Biochemist: A tryptophan sits in a strand of our target, a bacterial Hsp20/alpha crystallin family protein, where a 92-residue minibinder is modelled to dock.

Target: MARDAFRFLPLFLPGAQTARQPEWQPSVDVYRSRNGWLVKFDLAGVHPKDVEWSVAGNALTVRGARRDSLMEEGCRHYHMEITYSRFERRVEVPGDLSSARITTEYRDGMLLVRIEEAGT

Starting binder: GIPVSPIKLSEDTYAFSVRVWKDDGSLPEIDEKLLSKLEKDMDVEIYEDGNDVVLLIIAKKKNIKKLIKFIRKTAKKNGVKPNLKHIENLLQ

Predicted structure:
């Protein structure tokens, strides 16, 4: 079969049309607390095992992948709005985070990152 | 180096992303006997991300010291320094 029949469906071919899905970026809220920062990432549908975070200089970076793990066998796409992709979100705050104490918690699809500045 | 990303899941359970990389860009070695020993106490998945090795771990708090020991031994084997700040904070 000629592959011309698939050219009008470029979104289903690897690399075709540079039609890779736009990367999803998680929404974020940043709060100034008494002793530092609270950063909340909306990671709905992301398994916490698939999340990596790091701090460098004044930046907190969260990266990982959101996978379509709830798709049942035998289902076909009908209407799709959720982006299932790798993600990376960088958040900058005033100050140097290298000596900050960082704790994190994942609950209900949210990653909460507590940043406690040294000496406060 | 070996950066470690802890994430609290509950009062006694954490997820860890442990990324192992070498300055010269070569693929790090993971000792299979050490990995097998770690797998007896926690859920471990391992994969390559480019020239990095990534361990994805679900562990109970009581087993964090065993994970730290594994990381230190892995760091020594690969001639790199581990970054244990964030995981050691969980023991305080």
């Amino acid at each position: 079969m000629a592959r011309d029949a698939f050219r009008f469906l470029p979104l289903f071919l690897p690399g075709a049309q540079t039609a890779r899905q736009p990367e999803w970026q998680p929404s974020v809220d940043v709060y100034r607390s008494r002793n530092g920062w609270l950063v909340k990432f909306d990671l709905a549908g992301v398994h916490p095992k698939d999340v990596e975070w790091s701090v460098a200089g004044n930046a907190l970076t969260v990266r990982g992948a959101r996978r379509d793990s709830l798709m049942e066998e035998g289902c076909r796409h009908y209407h799709m709005e959720i982006t299932y992709s790798r993600f990376e979100r960088r958040v900058e705050v005033p100050g140097d985070l290298s000596s900050a104490r960082i704790t994190t918690e994942y609950r209900d699809g949210m990653l909460l990152v507590r940043i406690e500045e040294a000496g406060t | 180096g070996i950066p470690v990303s802890p994430i609290k899941l509950s009062e006694d359970t954490y997820a860890f992303s442990v990324r192992v990389w070498k300055d010269d860009g070569s693929l790090p070695e993971i000792d299979e006997k050490l990995l097998s020993k770690l797998e007896k106490d926690m859920d471990v998945e391992i994969y390559e991300d480019g020239n990095d090795v990534v361990l994805l771990i679900i562990a109970k708090k009581k087993n964090i010291k065993k994970l730290i020991k594994f990381i230190r031994k892995t760091a020594k084997k690969n001639g790199v320094k581990p970054n244990l700040k964030h995981i050691e904070n969980l023991l305080q």

Structural biologist: That is target W53. The binder's first strand runs between it and target T104 to Y106, while neighbouring binder strands face target K49 and E52. All structures and binding effects here are computed, not measured.

Biochemist: Could you tell me whether the binder mutation R19->K improves affinity?

Structural biologist: No, predicted affinity drops sharply. R19, on the binder's second strand, forms a salt bridge with target E52, and the variant has no reliable pose. Lysine keeps the charge, so arginine's reach or broader hydrogen-bonding group may matter.

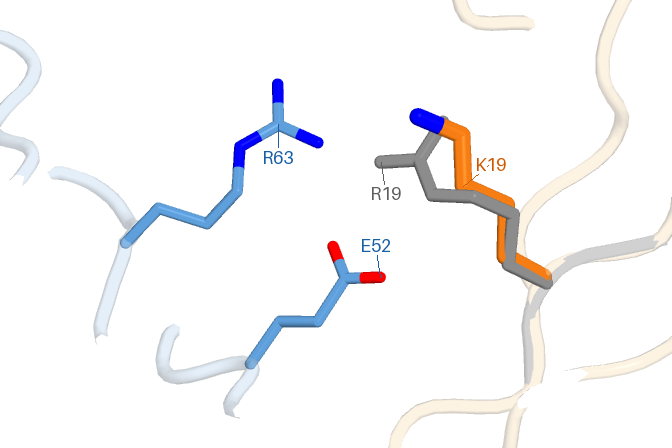
R19->K overlaid on the parent pose, with the old side chain gray, the new one orange, and target E52 and R63 blue. Here and below, any dashes link polar atoms that lie close in one sampled model; only those that persist from model to model count as bonds in the text.

Biochemist: Tell me what E45->R does to affinity.

Structural biologist: Lowers it greatly, in the prediction. Binder E45, on the third strand, pairs with target K49. Arginine leaves the docking uncertain, plausibly because it turns attraction into repulsion.

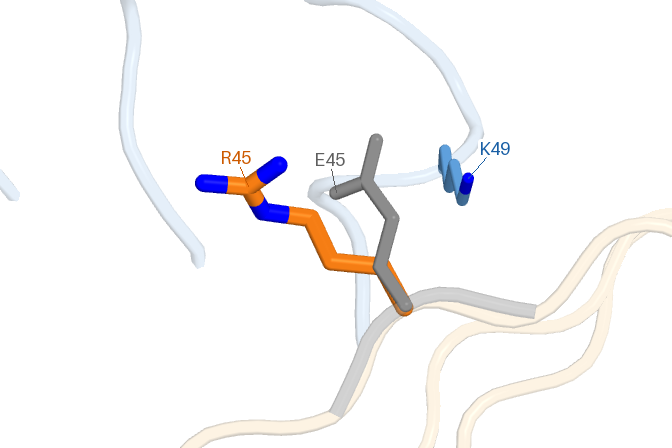
E45->R overlaid on the parent pose beside target K49.

Biochemist: What's the effect of S5->N + I7->L + H86->I on binding?

Structural biologist: Strongly negative, as modelled. In the binder's first strand, S5 meets target E52 and W53, and I7 nestles among target V51, W53, Y106 and L111. Binder H86, on the third helix, touches target W53 and I102. No convincing complex emerges, and these mutations cannot be judged separately.

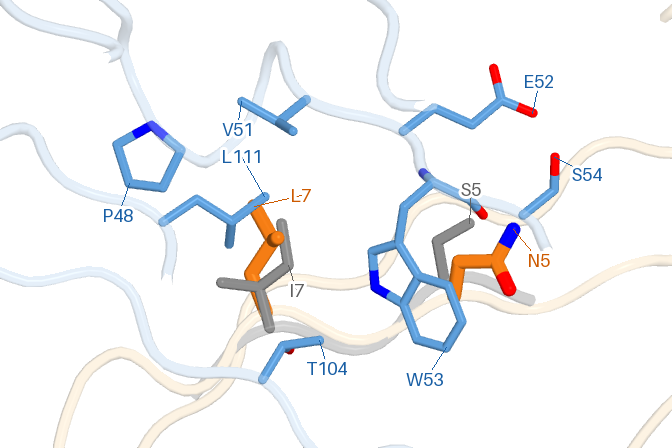
S5->N + I7->L overlaid on the parent pose near target V51, E52, W53 and L111.

Biochemist: Is binding preserved, improved, or reduced following N89->H?

Structural biologist: Reduced, by prediction. Binder N89, on the third helix, only grazes target R101. Histidine rests against target T103, and binder I7 gains contact with target E105. Those gains don't explain the decline.

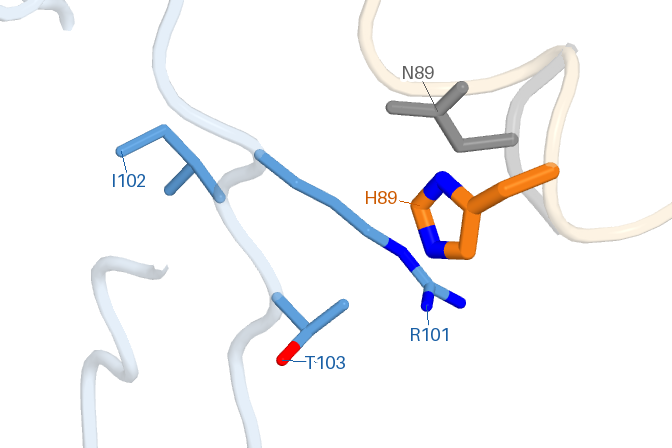
N89->H beside target R101, I102 and T103.

Biochemist: Does H86->L improve affinity?

Structural biologist: No, computed affinity falls steeply, and the binder cannot be placed with confidence. Leucine is hydrophobic, but histidine's flat, polar ring may fit better against target W53 and I102.

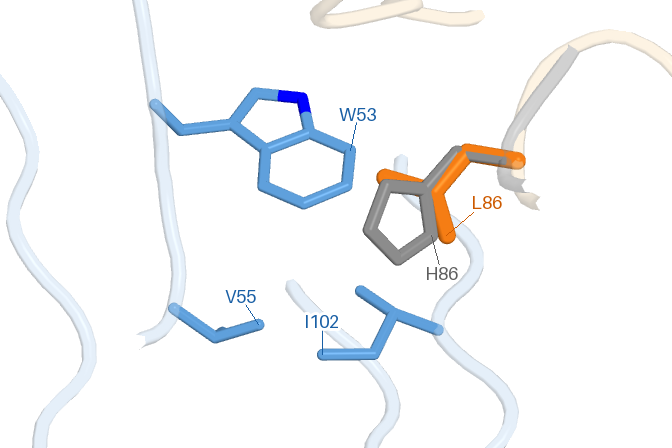
H86->L overlaid on the parent pose near target W53, V55 and I102.

Biochemist: What does K8->I + E45->D + N89->K do to affinity?

Structural biologist: It is predicted to lower it severely, with no dependable pose. Binder K8 normally pairs its backbone with target T104 and Y106 and touches E105. The shorter aspartate might struggle to reach target K49, but any of the mutations could be responsible.

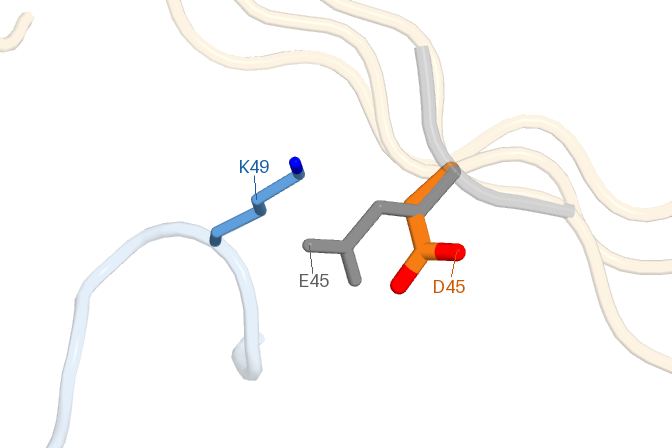
E45->D overlaid on the parent pose beside target K49.

Biochemist: What's the effect of H86->R on binding?

Structural biologist: Very negative, the prediction says. No trustworthy arrangement replaces histidine's contacts with target W53 and I102. Since leucine also fares badly, shape may count for more here than hydrophobicity or charge.

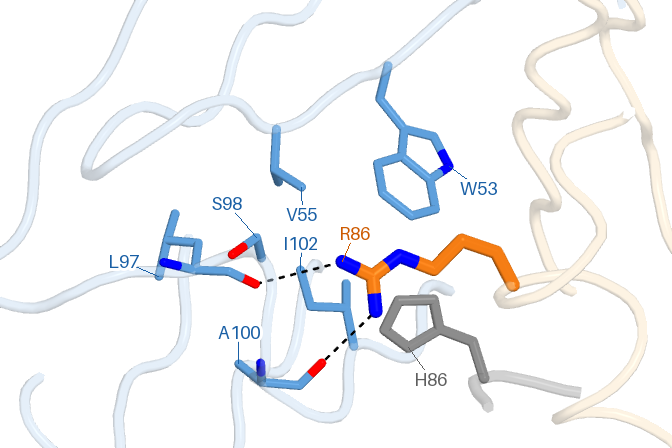
H86->R near target W53, S98, A100 and I102.

Biochemist: Is binding preserved, improved, or reduced with S17->M?

Structural biologist: Reduced, as computed. Binder S17, on the second strand, touches target E52, while methionine spreads across D50, V51 and E52. The wider contact doesn't account for the loss, though ordering a flexible chain could carry a cost.

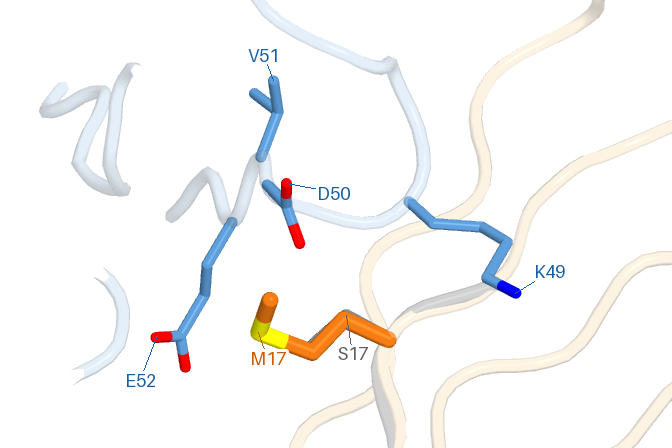
S17->M near target D50, V51 and E52, with the parent overlaid on the new pose.

Biochemist: Could you tell me whether S17->Y improves affinity?

Structural biologist: Yes, predicted affinity improves. Tyrosine also extends the contact from target E52 to D50 and V51, and binder I7 picks up target E105. Methionine reaches the same stretch, so the rigid ring probably fits it better. This variant becomes the parent sequence.

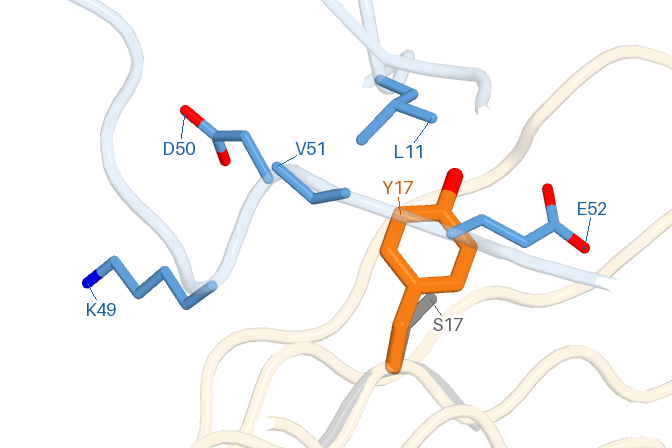
S17->Y near target D50, V51 and E52, with the earlier binder overlaid on the new pose.

Biochemist: Tell me what K85->M does to affinity.

Structural biologist: Lowers it substantially, as modelled. Binder K85, on the third helix, hydrogen-bonds to the backbone of target S98 and A100. Methionine's side chain has no donor and merely brushes them. The pose shifts, separating binder R19 from its packing against target E52, and binder Y47 from target L9 and L11. The lysine seems to be an anchor.

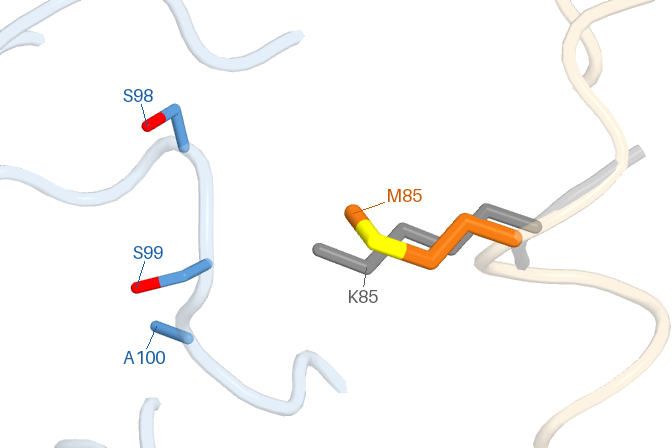
K85->M beside target S98, S99 and A100.

Biochemist: What's the effect of E48->Q?

Structural biologist: Neutral, for predicted binding. This third-strand binder position loses contact with target F8 but keeps its backbone hydrogen bonds to target L9 and L11, which presumably matter more than its charge. The parent sequence keeps glutamate.

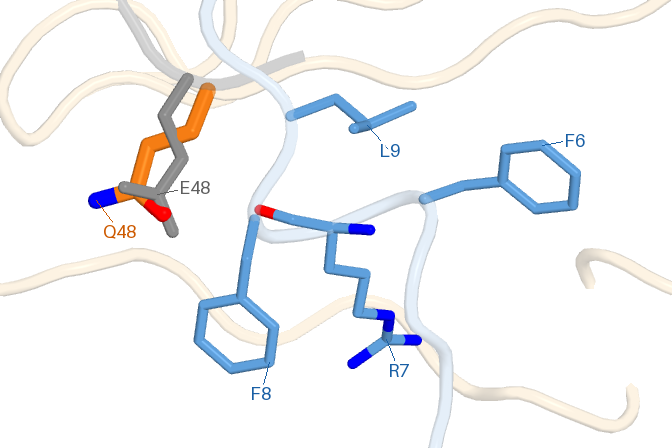
E48->Q near target R7, F8 and L9.

Biochemist: Is binding preserved, improved, or reduced following P3->N?

Structural biologist: Improved, in the prediction. Binder P3, early in the first strand, makes no lasting target contact. Asparagine hydrogen-bonds to target E52 and the W53 backbone, likely securing the strand's end with donors that proline lacks. The parent sequence now carries P3->N + S17->Y.

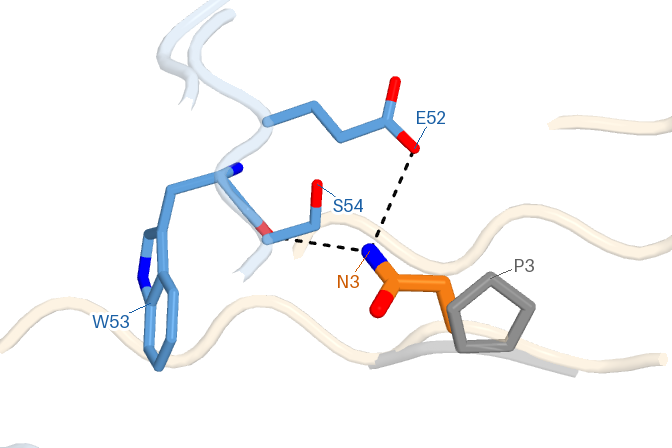
P3->N beside target E52, W53 and S54.

Biochemist: Does S5->N by itself improve affinity?

Structural biologist: No, expected affinity drops a long way. Asparagine keeps serine's packing and hydrogen bond with target W53 but loses E52. The binder shifts: N89 gains a backbone hydrogen bond to target R101, while N3 loses its hydrogen bonds and R19 its packing against target E52. Space here appears tight.

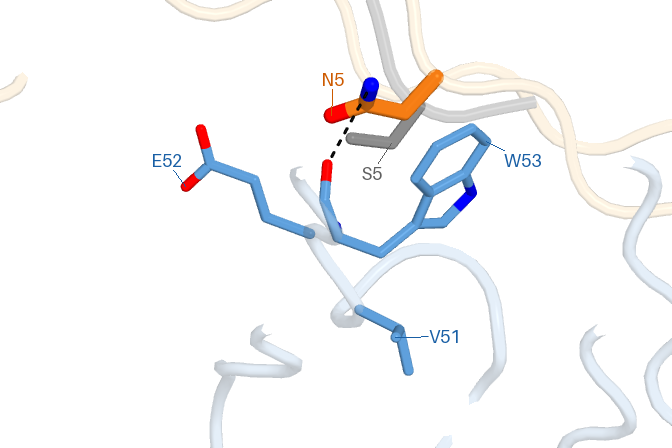
S5->N beside target V51, E52 and W53.

Biochemist: What does Y17->Q do to affinity?

Structural biologist: Lowers it markedly, by computation. Glutamine retains target V51 and E52 and hydrogen-bonds to the K49 backbone, while binder A15 gains target P48. Contact with target D50 disappears, however, and the additions apparently cannot replace the ring.

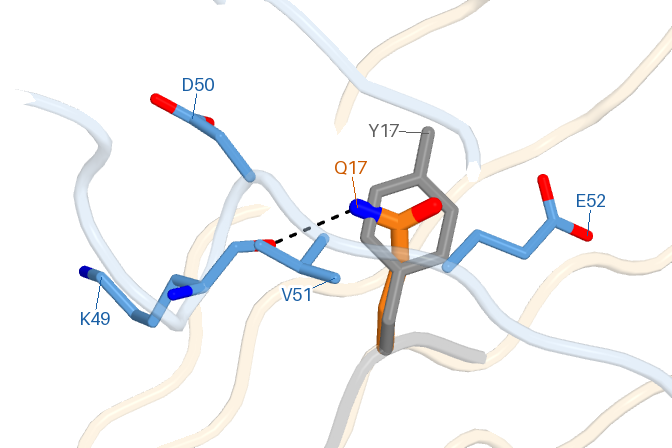
Y17->Q near target K49 to E52, with the parent overlaid on the new pose.

Biochemist: What's the effect of S5->H + K8->M + L56->M on binding?

Structural biologist: Heavily negative in the prediction, with no settled pose. In the parent sequence, S5 meets target W53, K8 lies along target T104 to Y106, and fourth-strand L56 leans on target K49. Histidine may crowd the tryptophan, but its effect isn't isolated.

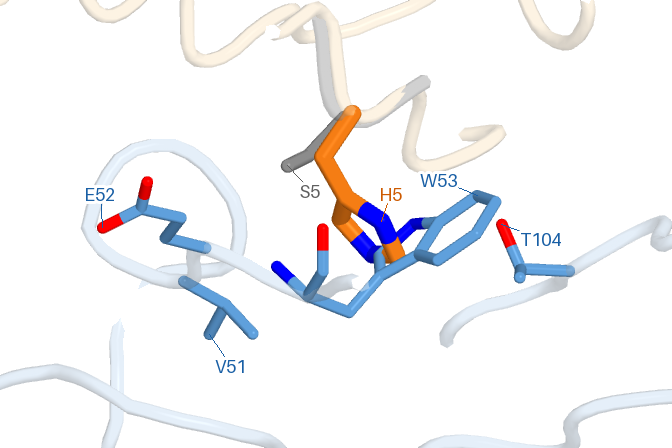
S5->H overlaid on the parent pose near target E52, W53 and T104.

Biochemist: Is binding preserved, improved, or reduced following L9->I + L55->F + N89->Q?

Structural biologist: Improved, as predicted, and the mutations are kept. Binder position 9 touches target P48 either way, and position 55 has no stable target contact before or after. In the parent sequence, N89 touches and hydrogen-bonds to target R101; glutamine still touches it but bonds to the target I102 backbone. Binder A15 also gains target P48. Glutamine's reach may help, though no single mutation can be credited.

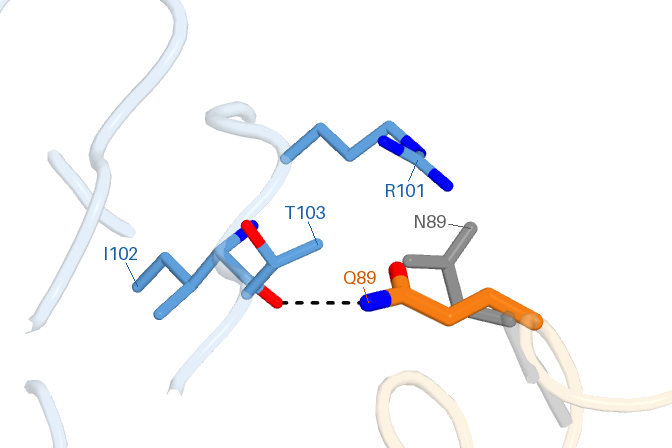
N89->Q near target R101, I102 and T103, with the earlier binder overlaid on the new pose.

Biochemist: Which design is best overall?

Structural biologist: The one carrying P3->N + L9->I + S17->Y + L55->F + N89->Q, predicted to bind far better than the start: GINVSPIKISEDTYAFYVRVWKDDGSLPEIDEKLLSKLEKDMDVEIYEDGNDVVFLIIAKKKNIKKLIKFIRKTAKKNGVKPNLKHIEQLLQ

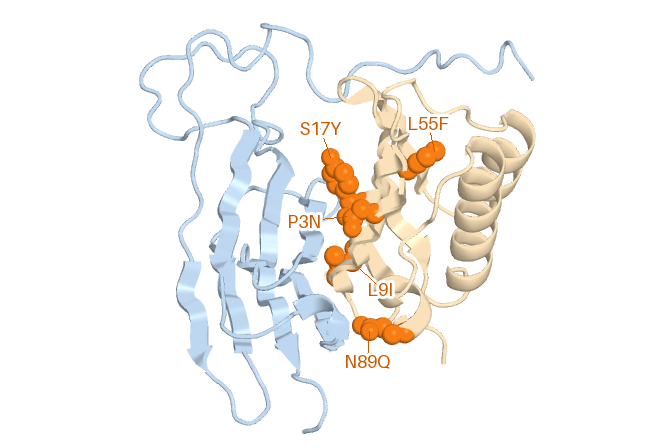
The final complex, with the target pale blue, the binder pale orange and the mutated side chains as orange spheres.

Biochemist: So what does this target want from a binder?

Structural biologist: The predictions favor backbone pairing, from binder K8 to target T104 and Y106, and from binder position 48, where glutamine also serves, to target L9 and L11. Around target W53, they favor a binder with hydrogen-bonding N3, small S5, hydrophobic I7 and the ring of H86. Aromatic Y17 suits the target's D50 to E52 stretch.

They also favor well-placed binder charges: R19 against target E52, E45 against target K49, and K85 reaching the backbone of target S98 and A100. Binder Q89 fits beside target R101 and I102, though its own contribution is uncertain.

They disfavor enlarging binder S5, reversing the charge at 45, and placing methionine or glutamine at 17, lysine at 19, methionine at 85, leucine or arginine at 86, or histidine at 89. Extra contact alone does not ensure better predicted binding.